# Substitutions in a minibinder against the methyltransferase RlmB

The target is the 23S rRNA (guanosine-2'-O-)-methyltransferase RlmB from Alphaproteobacteria, or possibly one domain of it.

Target sequence: MLLVLDQVTDPHNVGAIMRSAVAFDAGALITTMRHSPTESGVLAKSASGALELIPYIQITNLADTIDELRRMGFQTIGLDSEGPQPLEATFAGDRVALVLGSEGKGLRQKTRQTVSALARLDMPGAIKSLNVSNAAAIAMYAARQYLKT

Starting minibinder sequence: MEEELKRGFARDEKNLVFSATFRKDSKNPRFVFSLGLRFIARIKREGAKYSAFLIREGDFYRLKIYREEV

Predicted structure:
Amino acid sequence: MLLVLDQVTDPHNVGAIMRSAVAFDAGALITTMRHSPTESGVLAKSASGALELIPYIQITNLADTIDELRRMGFQTIGLDSEGPQPLEATFAGDRVALVLGSEGKGLRQKTRQTVSALARLDMPGAIKSLNVSNAAAIAMYAARQYLKT
Amino acid sequence: MEEELKRGFARDEKNLVFSATFRKDSKNPRFVFSLGLRFIARIKREGAKYSAFLIREGDFYRLKIYREEV
Repeated sequence: MLLVLDQVTDPHNVGAIMRSAVAFDAGALITTMRHSPTESGVLAKSASGALELIPYIQITNLADTIDELRRMGFQTIGLDSEGPQPLEATFAGDRVALVLGSEGKGLRQKTRQTVSALARLDMPGAIKSLNVSNAAAIAMYAARQYLKT
Repeated sequence: MEEELKRGFARDEKNLVFSATFRKDSKNPRFVFSLGLRFIARIKREGAKYSAFLIREGDFYRLKIYREEV
């Protein structure tokens, strides 16, 4: 299980996501250089509560990276509120990469076009969006539940 | 002028194309290197050269890959 971030720029959110990724035994956290916190900023946030045991990876082109993850056998699933399927119904194979976008803008169009599938988190209540770090934790829990089977 | 000297002795961060920070005891060091190599092979252009650096800082390693000027 991998975590991929598209334009998640707030170091508080990335730090919280990294702690959740460690808790759910993710293999790495992958983000872009231009639209992500610096390594020192993320490490400082994660170190305030726990040591991180997963790689923090920054790349220059997210779509090319997603394509390489697919070639390595990962199902790349983009979280999108307009996704055609619930996340729990979308999982396939034995390797999953979850792709998360910014809270306001979601995934970039190129990212949506490149992932293997788009999926949604169903929110039946009055509030229809979550902080990206909370969405990440829910998505990772679902993926970990699938992968243990 | 000083920026030109820094390019000669330190890598220009605008040419950084892959960066990974991981602990010495990480479960997935092989994945990090594999992804780095595959990413470079994906973005490679004719005539482009890449330099890779593995930097140890305490309990952490940093893998940095730069595109060199042709």

All structures and binding outcomes described here are predicted by computation, and none comes from an experiment.

## Trial 1: F22L + R23M

F22L + R23M ranks far worse than the starting design, which remains the parent. In the binder's first strand, Leu22 meets target Pro55 as Phe22 does, while Met23 keeps the arginine's contact with target Glu52 and adds Leu53. Binder Phe31 loses contact with target Ala28. These modest shifts do not explain so large a drop, and neither substitution can be singled out.

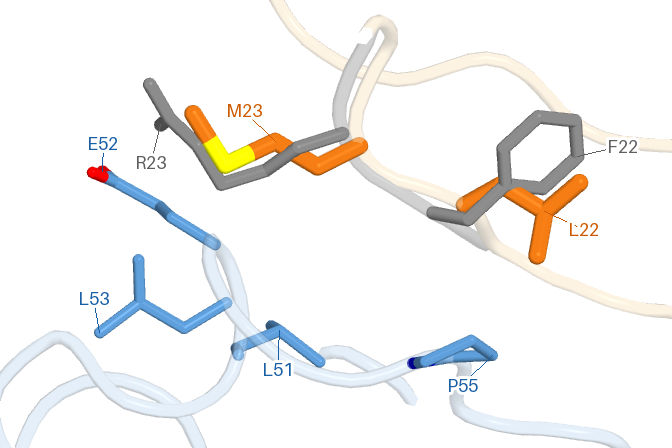
R23M and F22L beside target Leu51, Glu52, Leu53 and Pro55, with old side chains in gray, new ones in orange and target residues in blue. The close-ups each come from a single predicted structure, whose polar contacts are dashed; the text counts only contacts that most of the models share.

## Trial 2: A20I + F39I

A20I + F39I gives a predicted loss. On the binder's first strand, Ile20 reaches target Pro55 as well as Ile57. In its second helix, Phe39 rests against target Ile59 and Thr65, whereas Ile39 only grazes Thr65. Binder Arg45 gains a salt bridge to target Glu68, but binder Glu46 approaches the like-charged target Asp64. Thinner helix packing or extra bulk on the strand could be responsible.

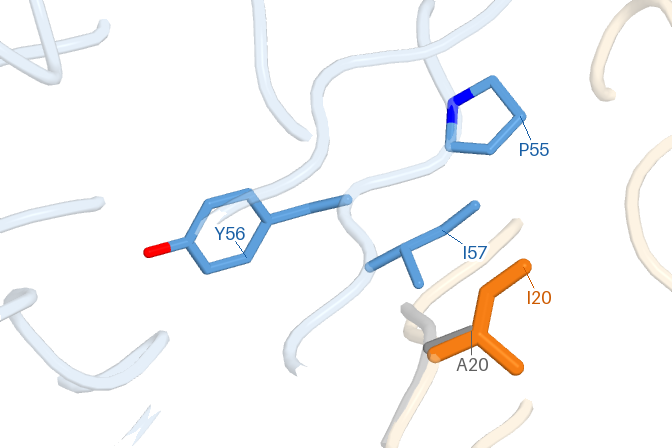
A20I near target Pro55, Tyr56 and Ile57.

## Trial 3: S19T + R38K

S19T + R38K is inferior to the parent by the score. Binder Thr19 retains the serine's backbone hydrogen bond to target Gln58 and adds packing there. In the second helix, Lys38 still lies against target Glu68 and Met72 but lacks the arginine's salt bridge to Glu68. Binder Arg42 also loses its bridge to that glutamate, and binder Asn28 releases target Gly27. Keeping a positive charge thus need not preserve an ion pair.

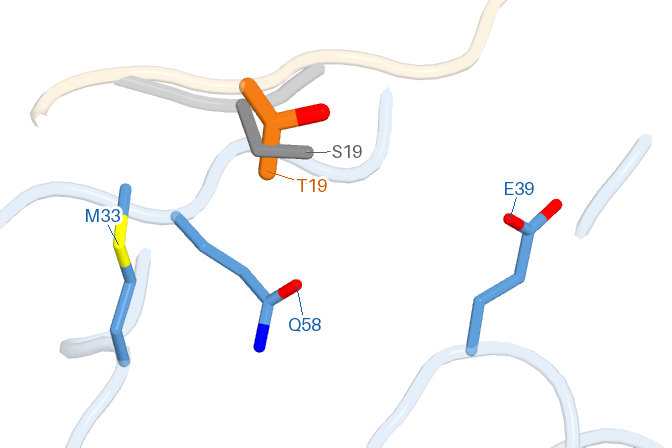
S19T with target Met33, Glu39 and Gln58.

## Trial 4: L16V + A20L

The L16V + A20L variant ranks worse. Binder loop residue 16 touches target Met33 as either leucine or valine, and Leu20 adds target Pro55 to the alanine's contact with Ile57. However, binder Phe18 loses target Ile59, and the hydrogen bonds from binder Thr21 to target Glu39 and from binder Asn28 to target Gly27 disappear. A larger residue 20 may displace its neighbors, although its effect is not isolated.

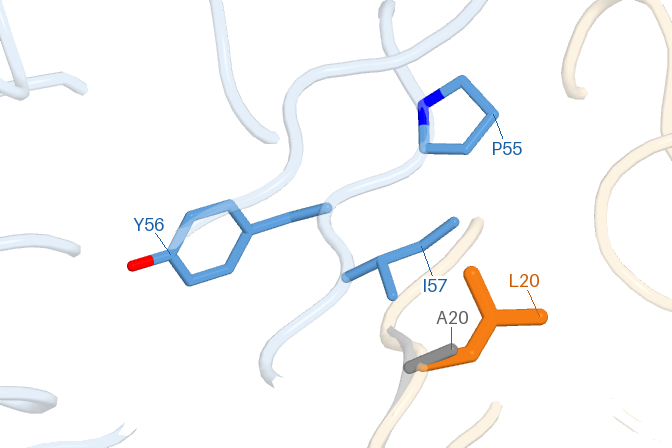
A20L beside target Pro55, Tyr56 and Ile57.

## Trial 5: S19H

S19H produces a large predicted loss. In the parent, binder Ser19 pairs with target Gln58 through the backbone, helping to join the strands of the two proteins. The variant cannot be placed reliably on the target, so there are no new contacts to explain the result.

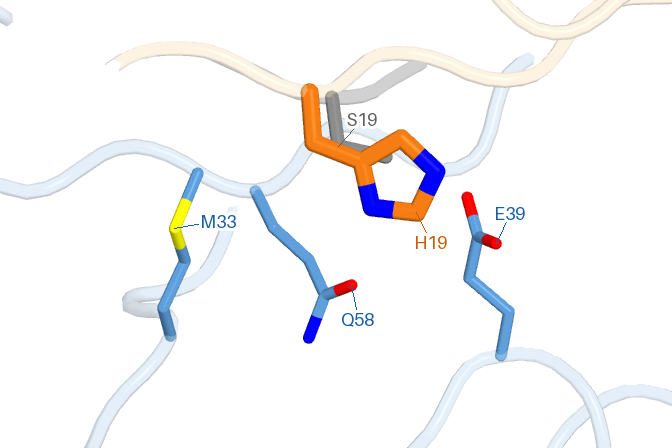
S19H overlaid on the parent's pose, with target Met33, Glu39 and Gln58.

## Trial 6: T21N + I43R

By the score, T21N + I43R is inferior. Binder Asn21 keeps the backbone hydrogen bond to target Tyr56 but gives up the threonine's hydrogen bond and packing with target Glu39. In the second helix, Arg43 replaces the isoleucine's packing against target Asp64 with a salt bridge, and binder Arg42 loses its own packing there. The new ion pair apparently does not repay these losses.

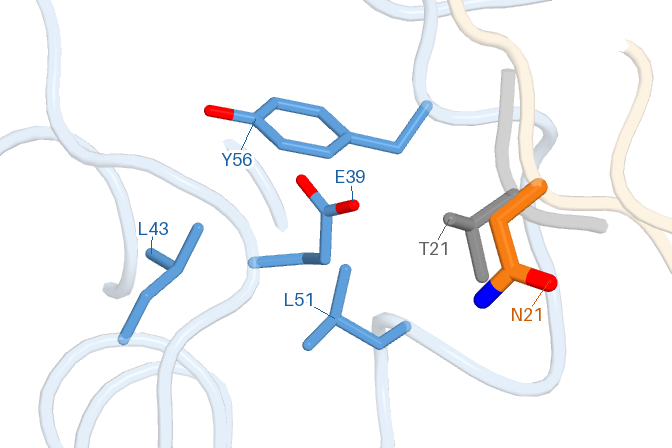
T21N among target Glu39, Leu43, Leu51 and Tyr56.

## Trial 7: R23Y + F31I

R23Y + F31I ranks far worse than the parent, and no dependable complex is predicted. In the parent, binder Arg23 lies against target Glu52, while Phe31, in the second helix, sits among target Leu2, Ala28, Leu69, Met72 and Phe74. A smaller, branched isoleucine may fill this hydrophobic pocket poorly, but the tyrosine could also contribute.

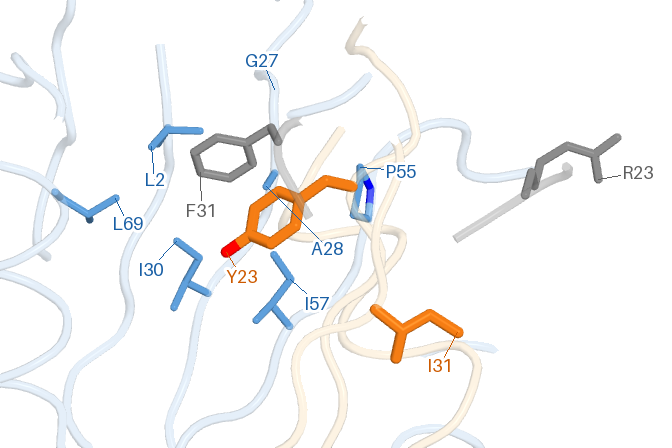
F31I and R23Y superimposed on the parent's pose, with target Leu2, Gly27, Ala28, Ile30, Pro55, Ile57 and Leu69.

## Trial 8: L35F + K64A

L35F + K64A results in a predicted loss. In the binder's second helix, Leu35 contacts target Ile57, and Phe35 extends to Thr65, Glu68, Leu69 and Met72 as well. Binder residue 64, in the third strand, makes no lasting contact in either form. Binder Phe31 loses target Leu69, while target Glu39 loses its hydrogen bond to binder Thr21 and its salt bridge to binder Arg62. The ring may gain its contacts at the expense of existing ones.

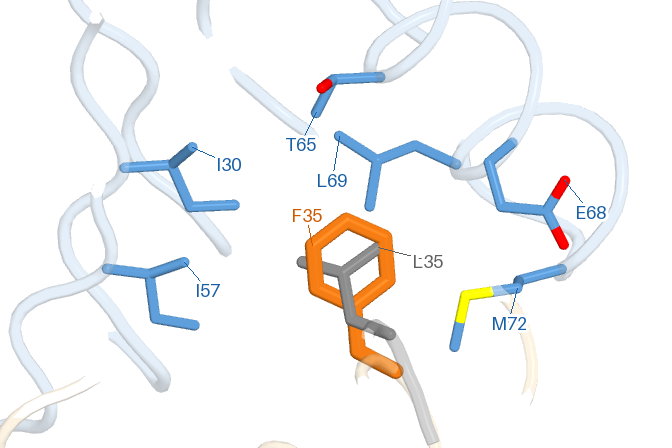
L35F with target Ile30, Ile57, Thr65, Glu68, Leu69 and Met72.

## Trial 9: A10P

A10P ranks better, and this variant becomes the parent. Residue 10 lies in a binder loop and has no persistent contact with the target as alanine or proline, so the contacts do not explain the gain. Proline restricts backbone rotation and might steady the loop that precedes the first strand.

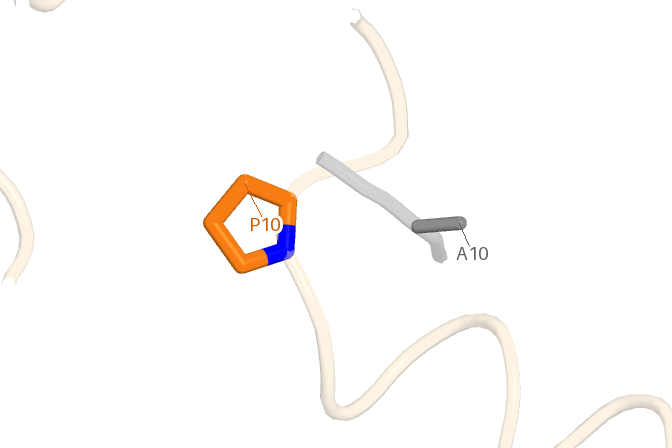
A10P with the old binder laid onto the new pose and no target residue near enough to draw.

## Trial 10: F18D + S19E

F18D + S19E is far inferior by the score to the new parent and yields no reliable binding pose. In the parent, binder Phe18 covers target Ile57 and Ile59, next to the backbone pairing of binder Ser19 with target Gln58. Burying a carboxylate against those isoleucines is expected to be costly, though the effects of the two acidic residues are not separated.

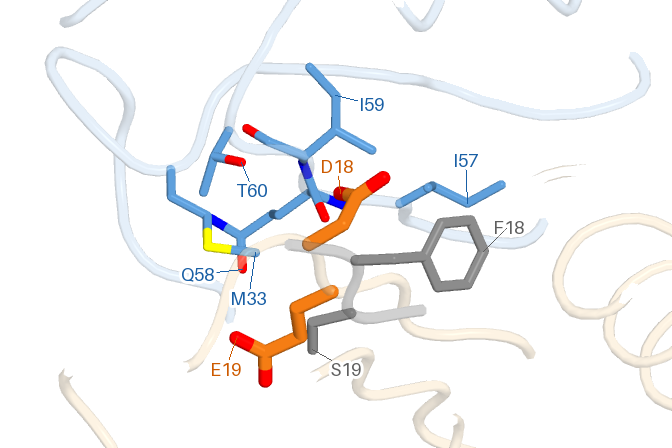
F18D and S19E placed on the parent's pose, with target Met33, Ile57, Gln58, Ile59 and Thr60.

## Trial 11: F39S

With F39S, the design ranks worse. The serine does not maintain the ring's contacts with target Ile59 and Thr65, and binder Arg42 loses its packing against target Asp64. A small polar side chain probably leaves this largely nonpolar patch uncovered.

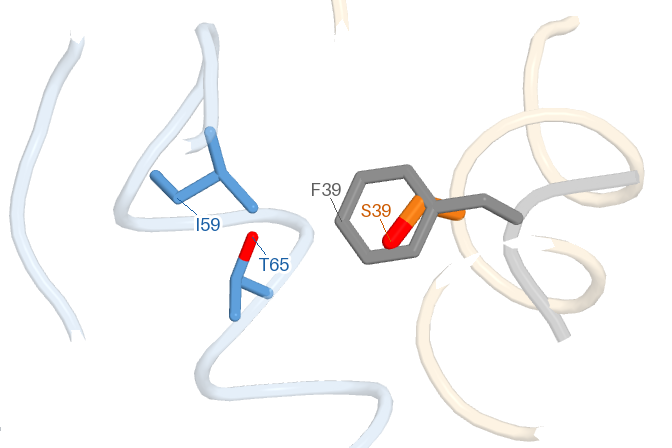
F39S opposite target Ile59 and Thr65.

## Trial 12: F18A

F18A causes a large predicted loss, and the binder's placement becomes uncertain. Alanine removes the ring that covers target Ile57 and Ile59 without introducing a charge. This suggests that the hydrophobic bulk of binder Phe18 matters in itself, and its removal could suffice to explain trial 10.

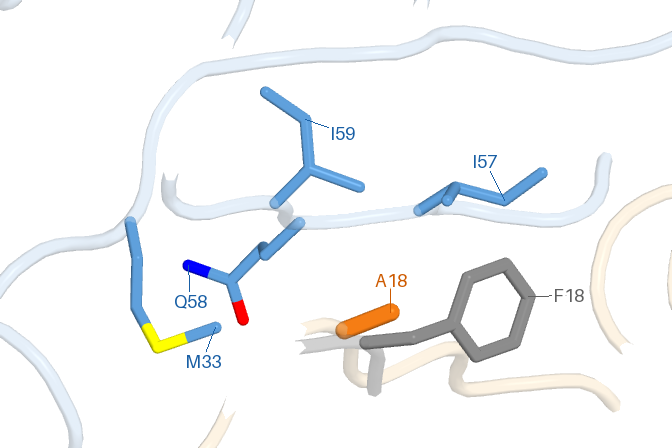
F18A overlaid on the parent's pose, with target Met33, Ile57, Gln58 and Ile59.

## Trial 13: F22L + F60Y

The pair F22L + F60Y ranks far worse. Binder Leu22 again stays against target Pro55. In the third strand, Phe60 touches target Glu52, but Tyr60 does not hold that contact, and binder Arg38 loses its packing with target Glu68. Both variants containing F22L fall sharply, which would fit a preference for an aromatic ring against the proline, but neither tests it alone.

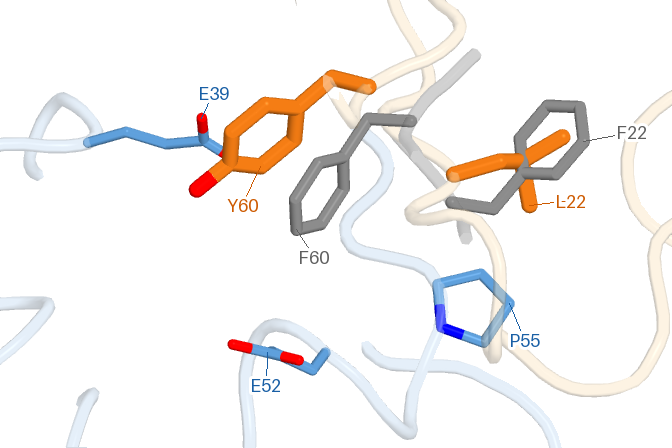
F22L and F60Y near target Glu39, Glu52 and Pro55.

## Trial 14: S19H + F39M

S19H + F39M is superior by the score, and both substitutions join A10P in the parent. Binder His19 preserves the backbone hydrogen bond to target Gln58. Met39 exchanges the ring's packing against target Ile59 and Thr65 for light contact with Asp64, Thr65 and Glu68, and binder Glu46 comes near the like-charged target Asp64.

These contacts offer no clear reason for the gain. Since S19H alone ranks far worse in the starting design, its effect appears to depend on context, whether that is Pro10, the flexible Met39 or both.

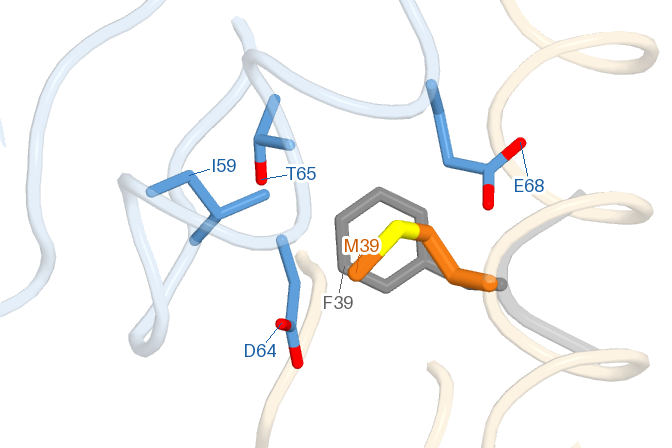
F39M beside target Ile59, Asp64, Thr65 and Glu68.

## Trial 15: S26H

S26H ranks about level with the parent and is not retained. In a binder loop, Ser26 only brushes target Pro55, whereas His26 rests against it and forms a hydrogen bond to the backbone of target Leu53. Binder Arg38 also reaches target Arg71. In exchange, binder Thr21 loses its hydrogen bond to target Glu39, and binder Asn28 leaves target Gly27. The gains and losses plausibly cancel.

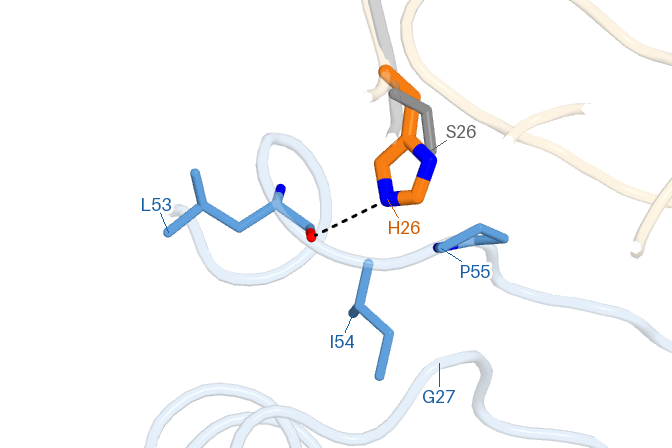
S26H with target Gly27, Leu53, Ile54 and Pro55.

## Trial 16: L35F

On its own, L35F brings a large predicted loss. In this parent, binder Leu35 makes only glancing contact with target Ile30, Ile57, Thr65, Glu68, Leu69 and Met72. Phe35 sits more closely against all but Glu68, while binder Phe31 loses target Ile30. As in trial 8, a ring at position 35 accompanies a lost Phe31 contact, suggesting that the two compete for space.

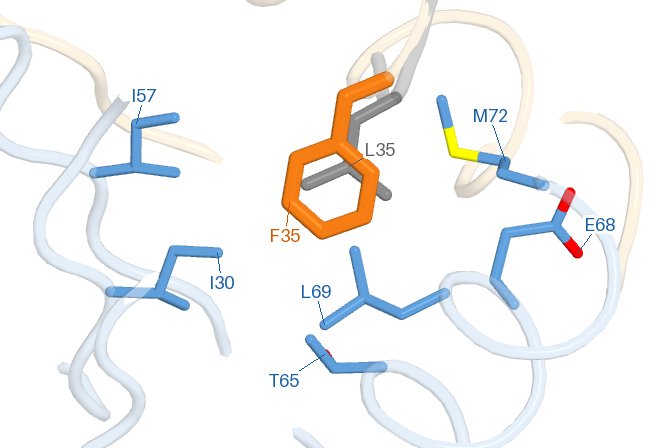
L35F among target Ile30, Ile57, Thr65, Glu68, Leu69 and Met72.

## Trial 17: A20K

A20K is markedly inferior by the score, with no trustworthy pose for the complex. In the parent, the methyl group of binder Ala20 faces target Ile57, and a long, charged lysine probably fits this nonpolar site poorly. The losses of the variants containing Ile20 and Leu20 are also consistent with limited room.

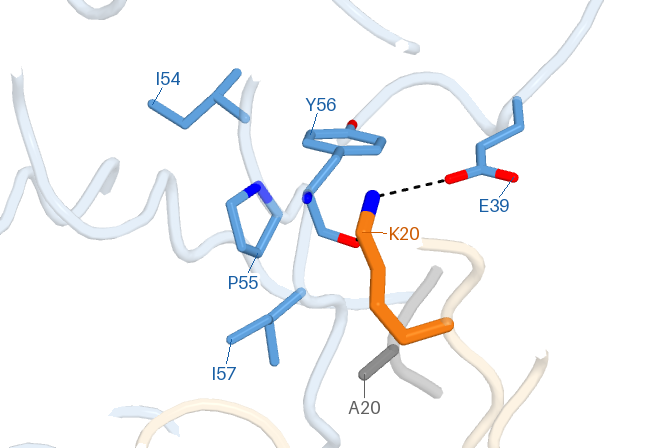
A20K superimposed on the parent's pose, with target Glu39, Ile54, Pro55, Tyr56 and Ile57.

## Trial 18: K27P

K27P leaves the ranking essentially unchanged, so the parent stands. The salt bridge from binder loop residue Lys27 to target Asp25 gives way to a faint contact between the proline and target Leu53. Binder Asn28 also loses its packing with target Gly27. The bridge seems to contribute little, as is common for ion pairs exposed to water.

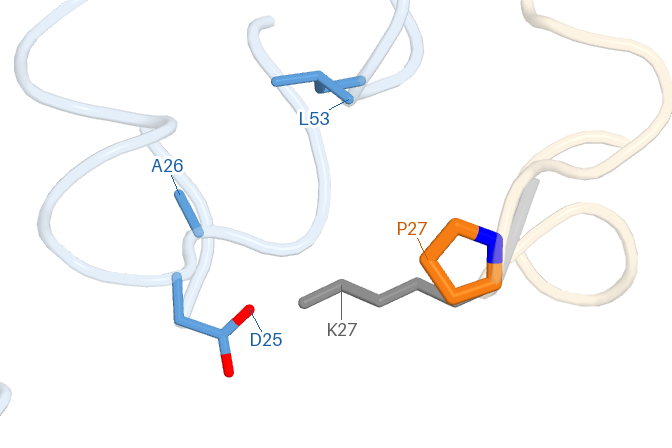
K27P near target Asp25, Ala26 and Leu53.

## Trial 19: S26H + L37Y

S26H + L37Y shows no clear predicted gain or loss and is not carried forward. Binder His26 again meets target Pro55 more fully than serine does, this time without the hydrogen bond to Leu53. Residue 37, in the second helix, does not engage the target as leucine or tyrosine. Binder Arg38 gains target Arg71 while binder Asn28 loses target Gly27, which again looks like an even exchange.

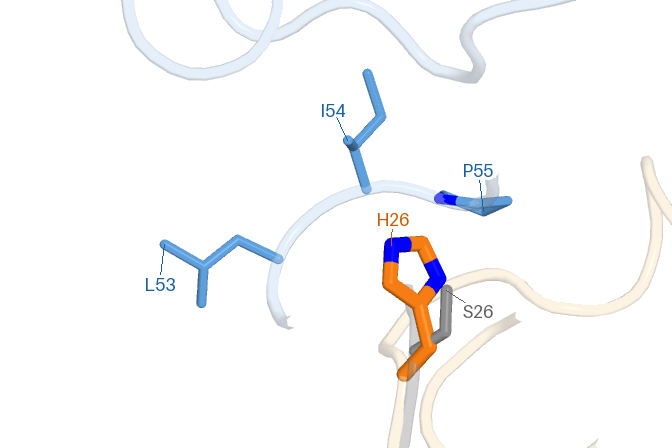
S26H beside target Leu53, Ile54 and Pro55.

## The final design

The best design is A10P + S19H + F39M, from trial 14. It ranks better than the starting design, and its interface is predicted with confidence.

Final sequence: MEEELKRGFPRDEKNLVFHATFRKDSKNPRFVFSLGLRMIARIKREGAKYSAFLIREGDFYRLKIYREEV

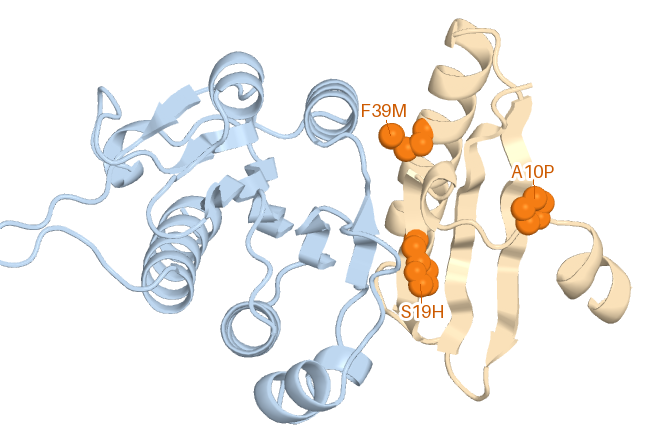
The final complex, with the target in pale blue, the binder in pale orange and the side chains that differ from the start as orange spheres.

## What the predictions favor against this target

The predictions favor a binder strand that pairs with the target's backbone, here joining binder Val17, His19 and Thr21 to target Thr60, Gln58 and Tyr56. Along it, position 18 needs a large hydrophobic side chain over target Ile57 and Ile59, and position 20 does best as a small alanine. Threonine at 21, hydrogen-bonded to target Glu39, and phenylalanine at 22, against target Pro55, also appear preferred, although only paired substitutions test them.

On the binder's second helix, the favored arrangement places Phe31 in the hydrophobic pocket around target Leu69, Met72 and Phe74, with a moderately sized leucine at 35. Position 39 suits a sizable nonpolar residue, either phenylalanine or, together with Pro10 and His19, methionine. Arginines at 38 and 42 complement the acidic surface formed by target Asp64, Asp67 and Glu68. Away from the interface, proline at binder position 10 gives a predicted gain, while the substitutions tried at loop positions 26 and 27 make little difference.

The predictions argue against a small or acidic residue at binder position 18, bulk or charge at 20, phenylalanine at 35 and serine at 39. They also give no reason to add contacts that displace those already made by the strand and Phe31.